Interviewer: The target is a cyanobacterial coenzyme Q-binding protein, COQ10 START domain-containing protein: MMVQSSSWRQPNNRPGAKAAPTHRPVEISTEQGQGRQRRILASVEIPRPVEQVWHVLTDYEHLADFIPNLARSRQLPHPHGGIRLEQLGTQCFLSIKFCARVVLDMRELFPQELRFSMVEGDFKEFWGAWRLHPLSQADGTGTRLDYELMVLPLATMPIPLIEQHLCRNLRQNLLAICDRTLVCFDPPS

The starting design is an 88-residue minibinder: MKITIKYEEVRDEDDEATIYDLFIKYETDDETIQLFIQLIEYDNGDYTLSFILIIEKGDDVYIYKLTYKKTKKGSKLKFEFKYEKKNQ

Here is the predicted structure of the unmutated complex.
């Protein structure tokens, strides 16, 4: 049981919460690495303290309740006491694989950084981090949530189509994280 | 109207292969057509040739994939089709 910084509660009935009615920009860019390696960067601002966003991101067993492109997320035993997570995507694009599956080792640096690296899965390389930056705003607190992914696809995966698919999914996922944080927590006093 | 063409030739040491990727994207106001053609040549003489065609028209997405694989045992041709509705 983790110590909570505010009135956190588990939502009991709302997987895949709708996008907020106000327009919320998600910034996404891609960079070419060596050969077929790609770096994907994304950012969104969430009008909640970093600790609330952190609790949403680290609720590993319930990520699939609200992230639309995630069919399963569950914690596995780790041979050395770390955090190991199995995640299964909802659809395989282009029938190359039925569902993209990754087993990730997570490293938590509360509340600023959540690193992940693939132990096994449907990519040659898959690693990166979530980074949470507090924002000072005129009406309260906020978080800039940054996501960085380094990915090297399997040889048979078409990189421009995989980039488009990953970027689309990432936009949806960041919006879902924002919506979940807004639903799960009362505004700070 | 916009046409994008990208070609890339890359050595993949893990798979002991050379990968040739050709990507063509055609965009208009109401349609996007994307064609991906890939040859993977393995050092042992095997190869895979793949075609992926994606047509987006409004909210409708049509995905066609044709894969030809040649090995010492023979060859195999596989065709796949998938329809998706955007924004669901």
């Amino acid at each position: 049981m983790m110590v909570q910084s505010s009135s956190w509660r588990q939502p009991n009935n709302r997987p895949g919460a709708k996008a907020a009615p106000t327009h919320r920009p998600v910034e996404i860019s891609t960079e070419q690495g060596q050969g077929r390696q790609r770096r994907i960067l994304a950012s969104v601002e969430i009008p909640r303290p970093v600790e609330q966003v952190w609790h949403v991101l680290t609720d590993y067993e319930h990520l699939a309740d609200f992230i639309p492109n995630l069919a399963r997320s569950r914690q596995l035993p780790h041979p050395h006491g770390g955090i190991r997570l199995e995640q299964l995507g909802t659809q395989c694009f282009l029938s190359i694989k039925f569902c993209a599956r990754v087993v990730l080792d997570m490293r938590e640096l509360f509340p600023q950084e959540l690193r992940f690296s693939m132990v096994e899965g449907d990519f040659k390389e898959f690693w990166g981090a979530w980074r949470l930056h507090p924002l000072s705003q005129a009406d309260g607190t906020g978080t800039r949530l940054d996501y960085e992914l380094m990915v090297l696809p399997l040889a048979t995966m078409p990189i421009p189509l995989i980039e488009q698919h990953l970027c689309r999914n990432l936009r949806q996922n960041l919006l879902a994280i924002c919506d979940r944080t807004l639903v799960c927590f009362d505004p700070p006093s | 109207m916009k046409i994008t063409i990208k070609y890339e030739e890359v050595r993949d040491e893990d798979d002991e292969a050379t990968i040739y990727d050709l990507f063509i994207k055609y965009e208009t106001d109401d349609e996007t057509i994307q064609l991906f053609i890939q040859l993977i040549e393995y050092d042992n003489g095997d190869y895979t040739l793949s075609f992926i065609l994606i047509i987006e028209k409004g909210d409708d997405v049509y995905i066609y994939k044709l894969t030809y694989k040649k090995t010492k045992k023979g060859s195999k041709l596989k065709f796949e089709f998938k329809y998706e509705k955007k924004n669901q």

Where do they meet?

Designer: The binder's strands cover the target's stretch from A155 to L161, its loop around L94, and its basic R36, R38 and K124. All structures and binding effects here are computed, not measured.

Interviewer: Is the E80->S mutant predicted to hold the target more tightly?

Designer: Seemingly not; its grip stays similar. E80 only grazes target S95, so serine has little to lose. We keep the starting design.

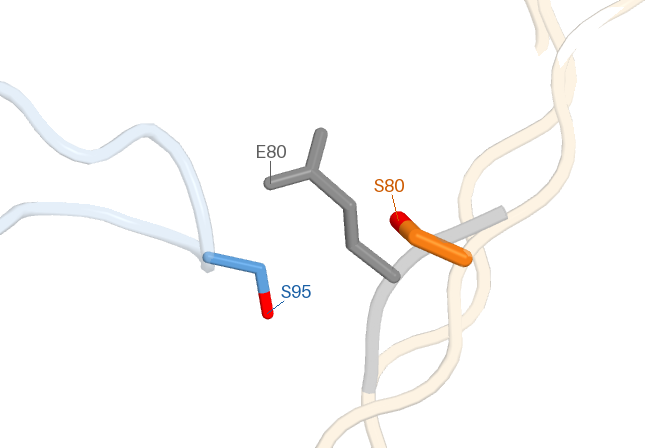
E80->S near target S95, with the old side chain gray, the new orange and target residues blue. Here and below, any dashes link polar atoms that lie close in one sampled model; only those that persist from model to model count as bonds in the text.

Interviewer: Does F36->W + Q38->T + E80->Y push predicted affinity up or down?

Designer: Far down. Originally F36 rests on target P158 and Q38 hydrogen-bonds to the target's A155 backbone. The mutant cannot be placed reliably, so the cause stays unclear.

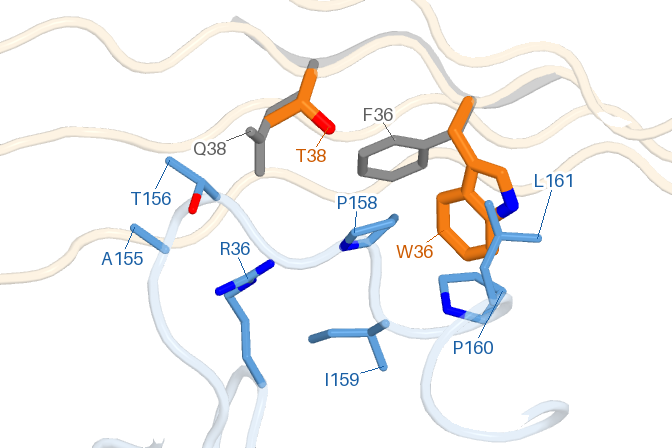
F36->W + Q38->T overlaid on the earlier pose, near target A155 and P158.

Interviewer: What does Q38->N + T48->K do to computed affinity?

Designer: Raises it. The shorter N38 keeps the backbone bond and adds contact with target T156, which K48 also reaches, unlike threonine. Target L161 gains binder F36 and loses I54. Either replacement could be responsible; both enter the best design so far.

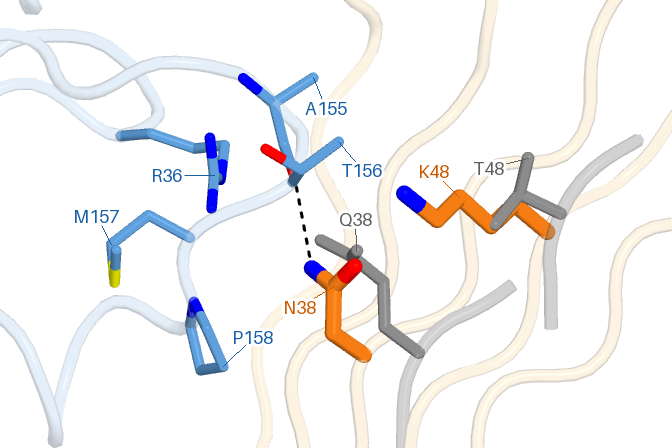
Q38->N + T48->K beside target A155 and T156.

Interviewer: Say whether E8->K + F23->R raises predicted binding.

Designer: It doesn't; it lowers it sharply, leaving no trustworthy pose. E8 had paired with target R38, and F23 lay against target P160. Adding positive charge near the target's arginines plausibly causes repulsion.

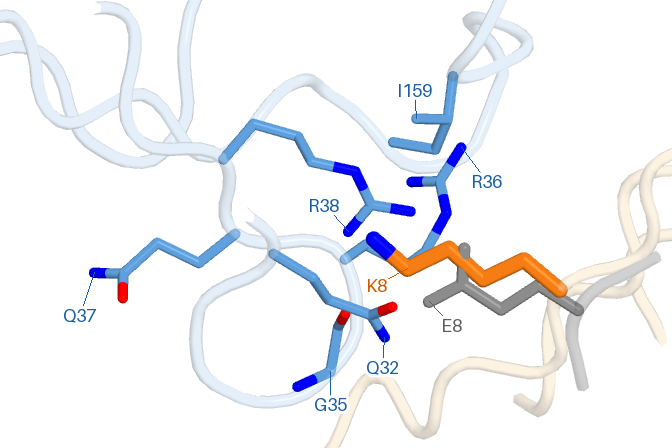
E8->K overlaid on the earlier pose, near target Q32 and R38.

Interviewer: Does F23->E tighten the modelled grip?

Designer: Seemingly yes. Glutamate still touches target P160, while binder D21 gains target P158 and I159, and binder E56 forms a salt bridge with target R168. I infer that an acid suits this basic neighborhood. This becomes the best design so far.

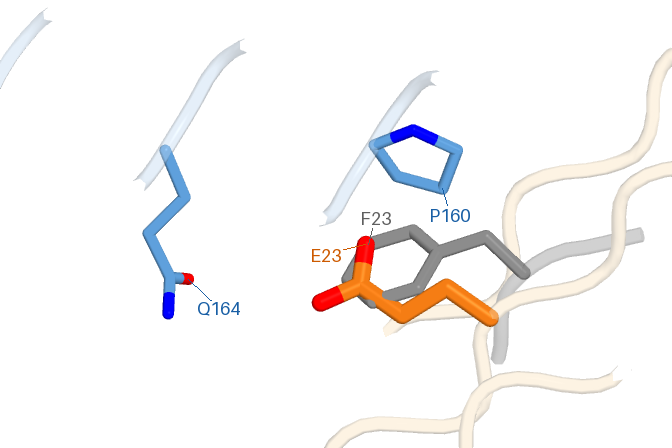
F23->E beside target P160 and Q164.

Interviewer: Which way does E8->D + I52->A move predicted affinity?

Designer: Steeply down. D8 preserves the salt bridge to target R38, but alanine gives up I52's contact with target P158. Lost hydrophobic packing is the likelier cause, though neither replacement appears alone.

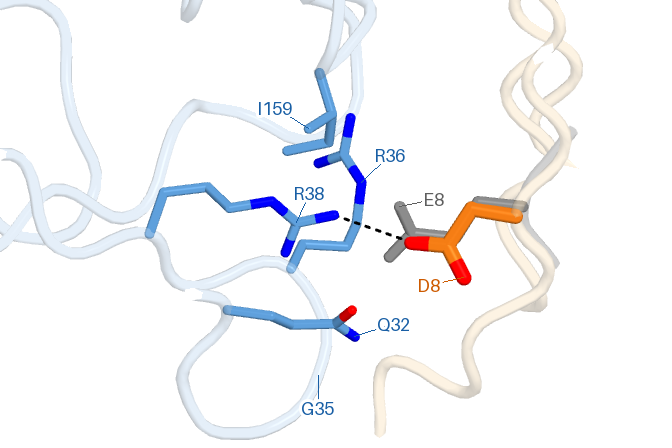
E8->D near target R36 and R38.

Interviewer: What is D15->S + K48->T expected to do to affinity?

Designer: Lower it. Serine loses D15's salt bridge with target K124, and threonine loses K48's contact with target T156. Either loss could matter, so D15 and K48 stay.

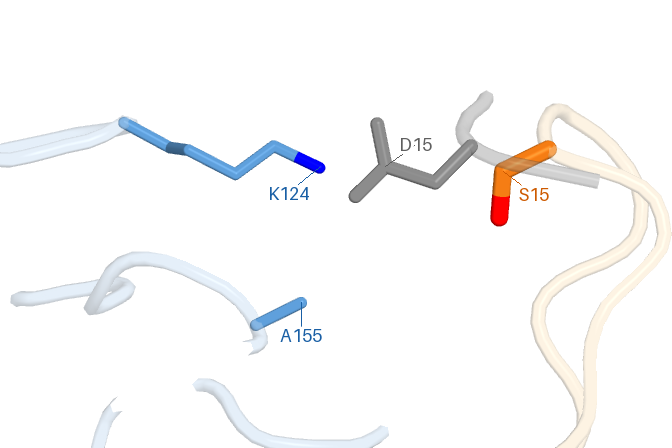
D15->S near target K124.

Interviewer: Does E23->K + E56->R + E80->Q raise computed binding?

Designer: It doesn't; it lowers it. K23 keeps target P160 and adds a hydrogen bond to target Q164. Q80 retains the bond E80 now makes to target S95 but loses target I96. R56 puts positive charge beside target R168, probably turning attraction into repulsion.

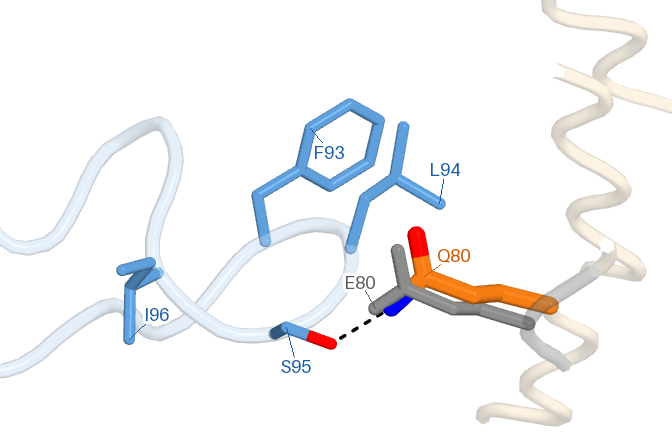
E80->Q beside target S95 and I96.

Interviewer: Is I52->M + E80->T + F81->K predicted to hold on more tightly?

Designer: Seemingly not; its grip loosens greatly. Residue 52 shifts from target P158 to L161, T80 loses target S95 and I96, and K81 drops a faint touch on I96. The bridge from binder E56 to target R168 also disappears, suggesting wider disruption.

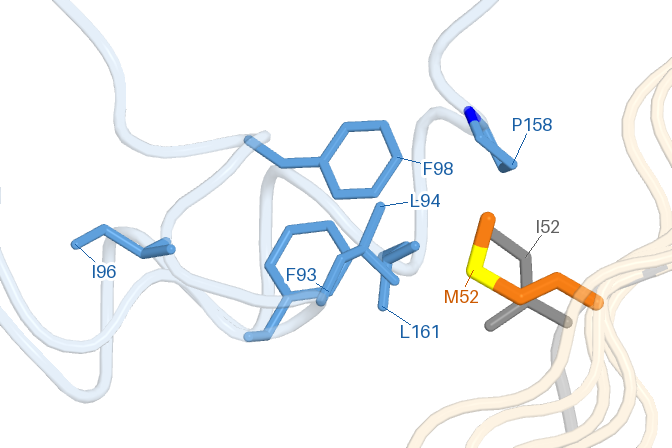
I52->M near target P158 and L161.

Interviewer: Would K82->E push predicted affinity up or down?

Designer: Neither direction, it seems. A hydrogen bond to the target's C92 backbone gives way to contact with target L94, perhaps an even trade. K82 stays.

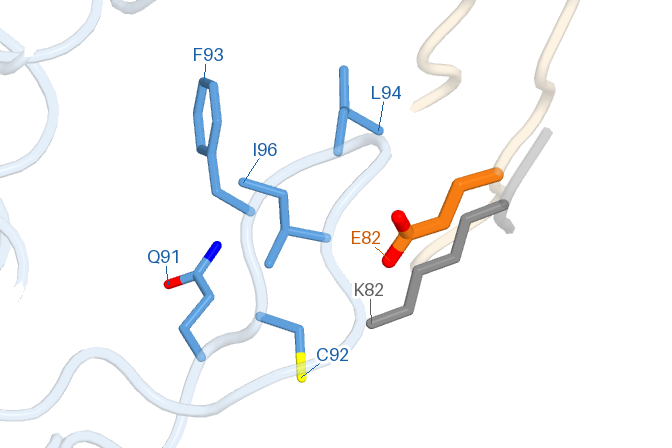
K82->E near target C92 and L94.

Interviewer: What does D21->E + E80->V do to modelled affinity?

Designer: Lowers it greatly. E21 keeps target R36 and I159 and bonds to the latter's backbone, but loses target P158. Valine abandons target S95 and I96. Binder E8 gains a bond to target Q32, yet neither new bond appears to compensate.

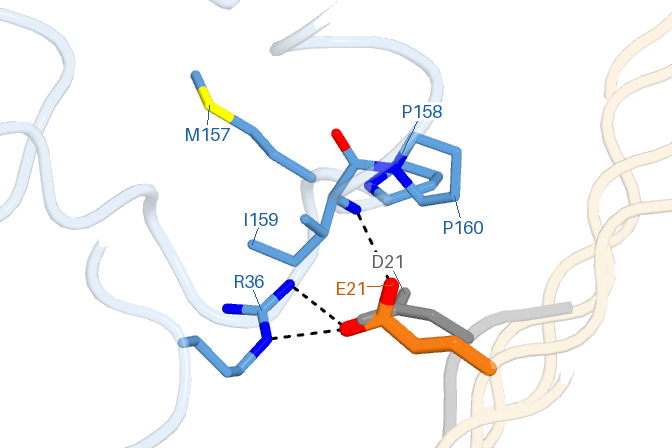
D21->E near target R36 and I159.

Interviewer: Say whether F36->M + K48->H raises predicted binding.

Designer: It doesn't; it lowers it. M36 keeps target P158, P160 and L161, and H48 keeps target T156. However, binder D21 and N38 slip off target P158, and D21 off I159 too. Perhaps the rigid ring seats its neighbors better than flexible methionine.

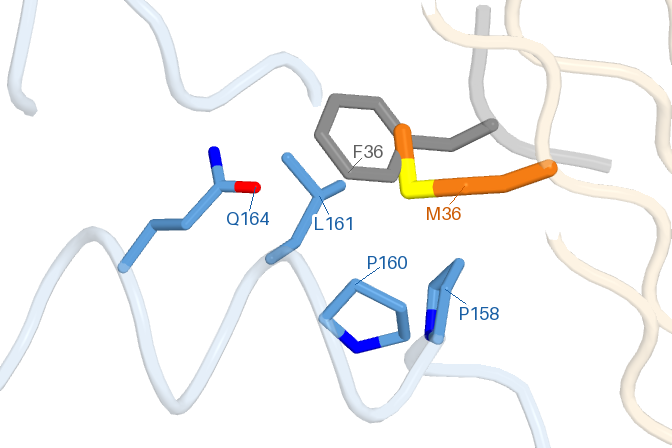
F36->M against target P158, P160 and L161.

Interviewer: Does V10->Y + T18->D + E80->Y tighten the computed grip?

Designer: Seemingly not; it loosens markedly. Y10 keeps target G35 and R36 and adds a hydrogen bond to target R38, while residue 18 stays out of contact. Y80 touches target S95 but loses that hydrogen bond and target I96. Binder D21 loses target I159. Bulky rings may fit poorly here.

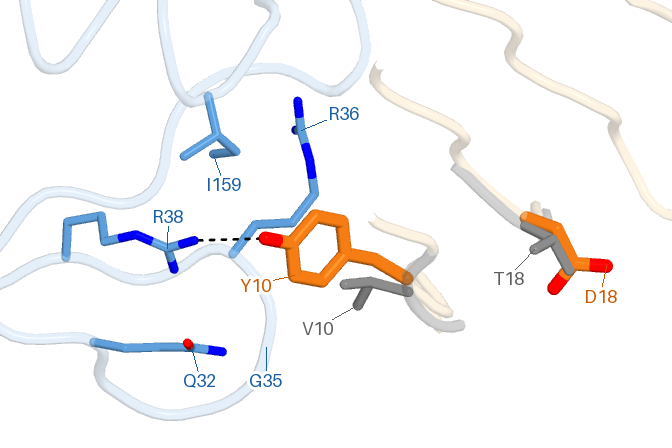
V10->Y + T18->D near target G35, R36 and R38.

Interviewer: Where does E8->Q + D21->Y send predicted affinity?

Designer: Far down, with no dependable pose. The replacements remove the acids that pair with target R38 and R36, which I suspect anchor the binder.

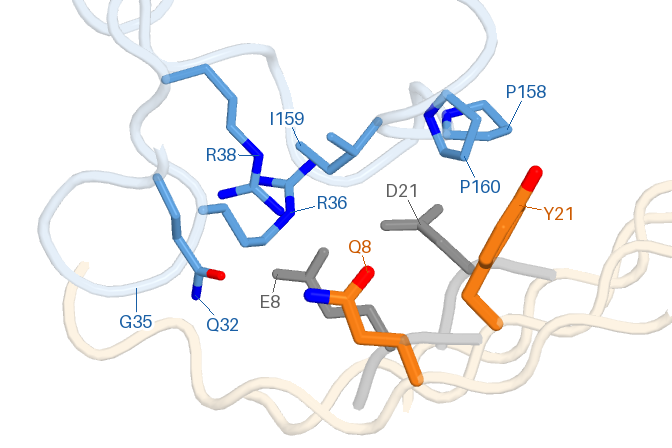
E8->Q + D21->Y near target R36 and R38.

Interviewer: What does E9->K + V10->A + K82->E do to expected affinity?

Designer: Raises it. Residue 9 stays out of contact, and the smaller A10 still meets target G35 and R36. Residue 82 moves from target C92 to S95, and binder I63 gains target L94. K82->E alone was neutral, so the other replacements or the combination probably matter. All three join the best design so far.

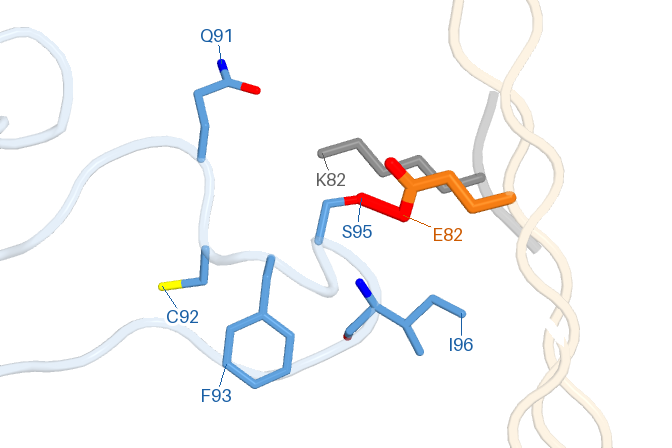
K82->E near target C92 and S95.

Interviewer: Does F36->Y + E80->P raise modelled binding?

Designer: It doesn't; it lowers it. Y36 keeps phenylalanine's partners, while proline loses E80's now faint touch on target I96. Binder D21 and K25 gain hydrogen bonds to target I159 and Q164, but binder I63 loses target L94. Proline may distort its strand, or the hydroxyl may suit this hydrophobic patch poorly.

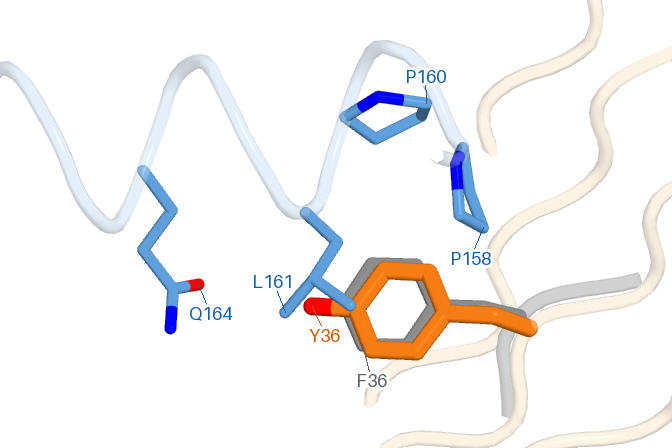
F36->Y against target P158, P160 and L161.

Interviewer: Is I19->L + E80->Y + E82->Y predicted to hold more tightly?

Designer: Seemingly not; its grip loosens. L19 keeps target R36 and A155, Y80 leans on target I96, and residue 82 swaps target S95 for F93. Binder A10 loses target G35. These contacts don't clearly explain the decline.

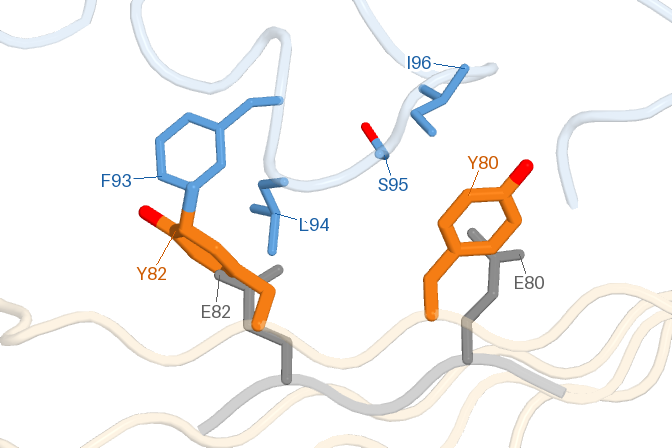
E80->Y + E82->Y beside target F93, S95 and I96.

Interviewer: Which design comes out best overall?

Designer: The one carrying E9->K + V10->A + F23->E + Q38->N + T48->K + K82->E. It is predicted to bind far better than the start, with a confidently modelled interface: MKITIKYEKARDEDDEATIYDLEIKYETDDETIQLFINLIEYDNGDYKLSFILIIEKGDDVYIYKLTYKKTKKGSKLKFEFEYEKKNQ

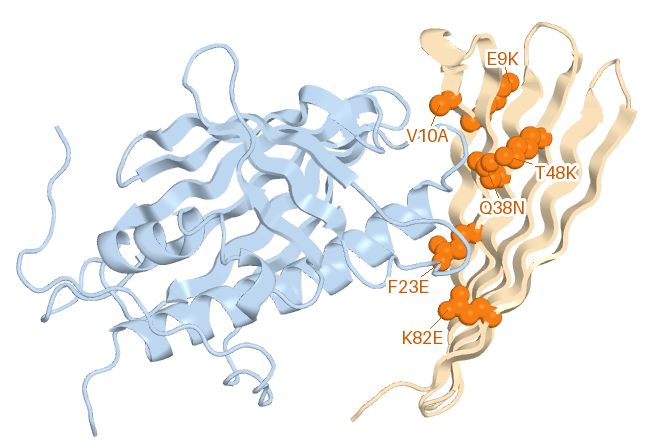
The final complex, target pale blue and binder pale orange, with side chains that differ from the start as orange spheres.

Interviewer: What does this target want from a binder?

Designer: The predictions favor acids facing its basic residues: binder E8 for target R38, D21 for R36, D12 and D15 for K124, and E56 for R168. Glutamate at binder position 23, beside target P160, is the only gain traced to a single replacement.

They also favor a hydrophobic center: binder F36 over target P158, P160 and L161, I19 and I40 around target A155, and I52 and I63 against target L94. Small binder A10 fits by target G35, while the binder's amides N38 and Q34 hydrogen-bond to the target's A155 backbone and Q164.

Mutants fare worse in the predictions when they put positive charge at binder positions 8, 23 or 56, replace D21, F36 or I52, or bring tyrosine to 10 or 80. Those replacements all came with others, so each warning is tentative.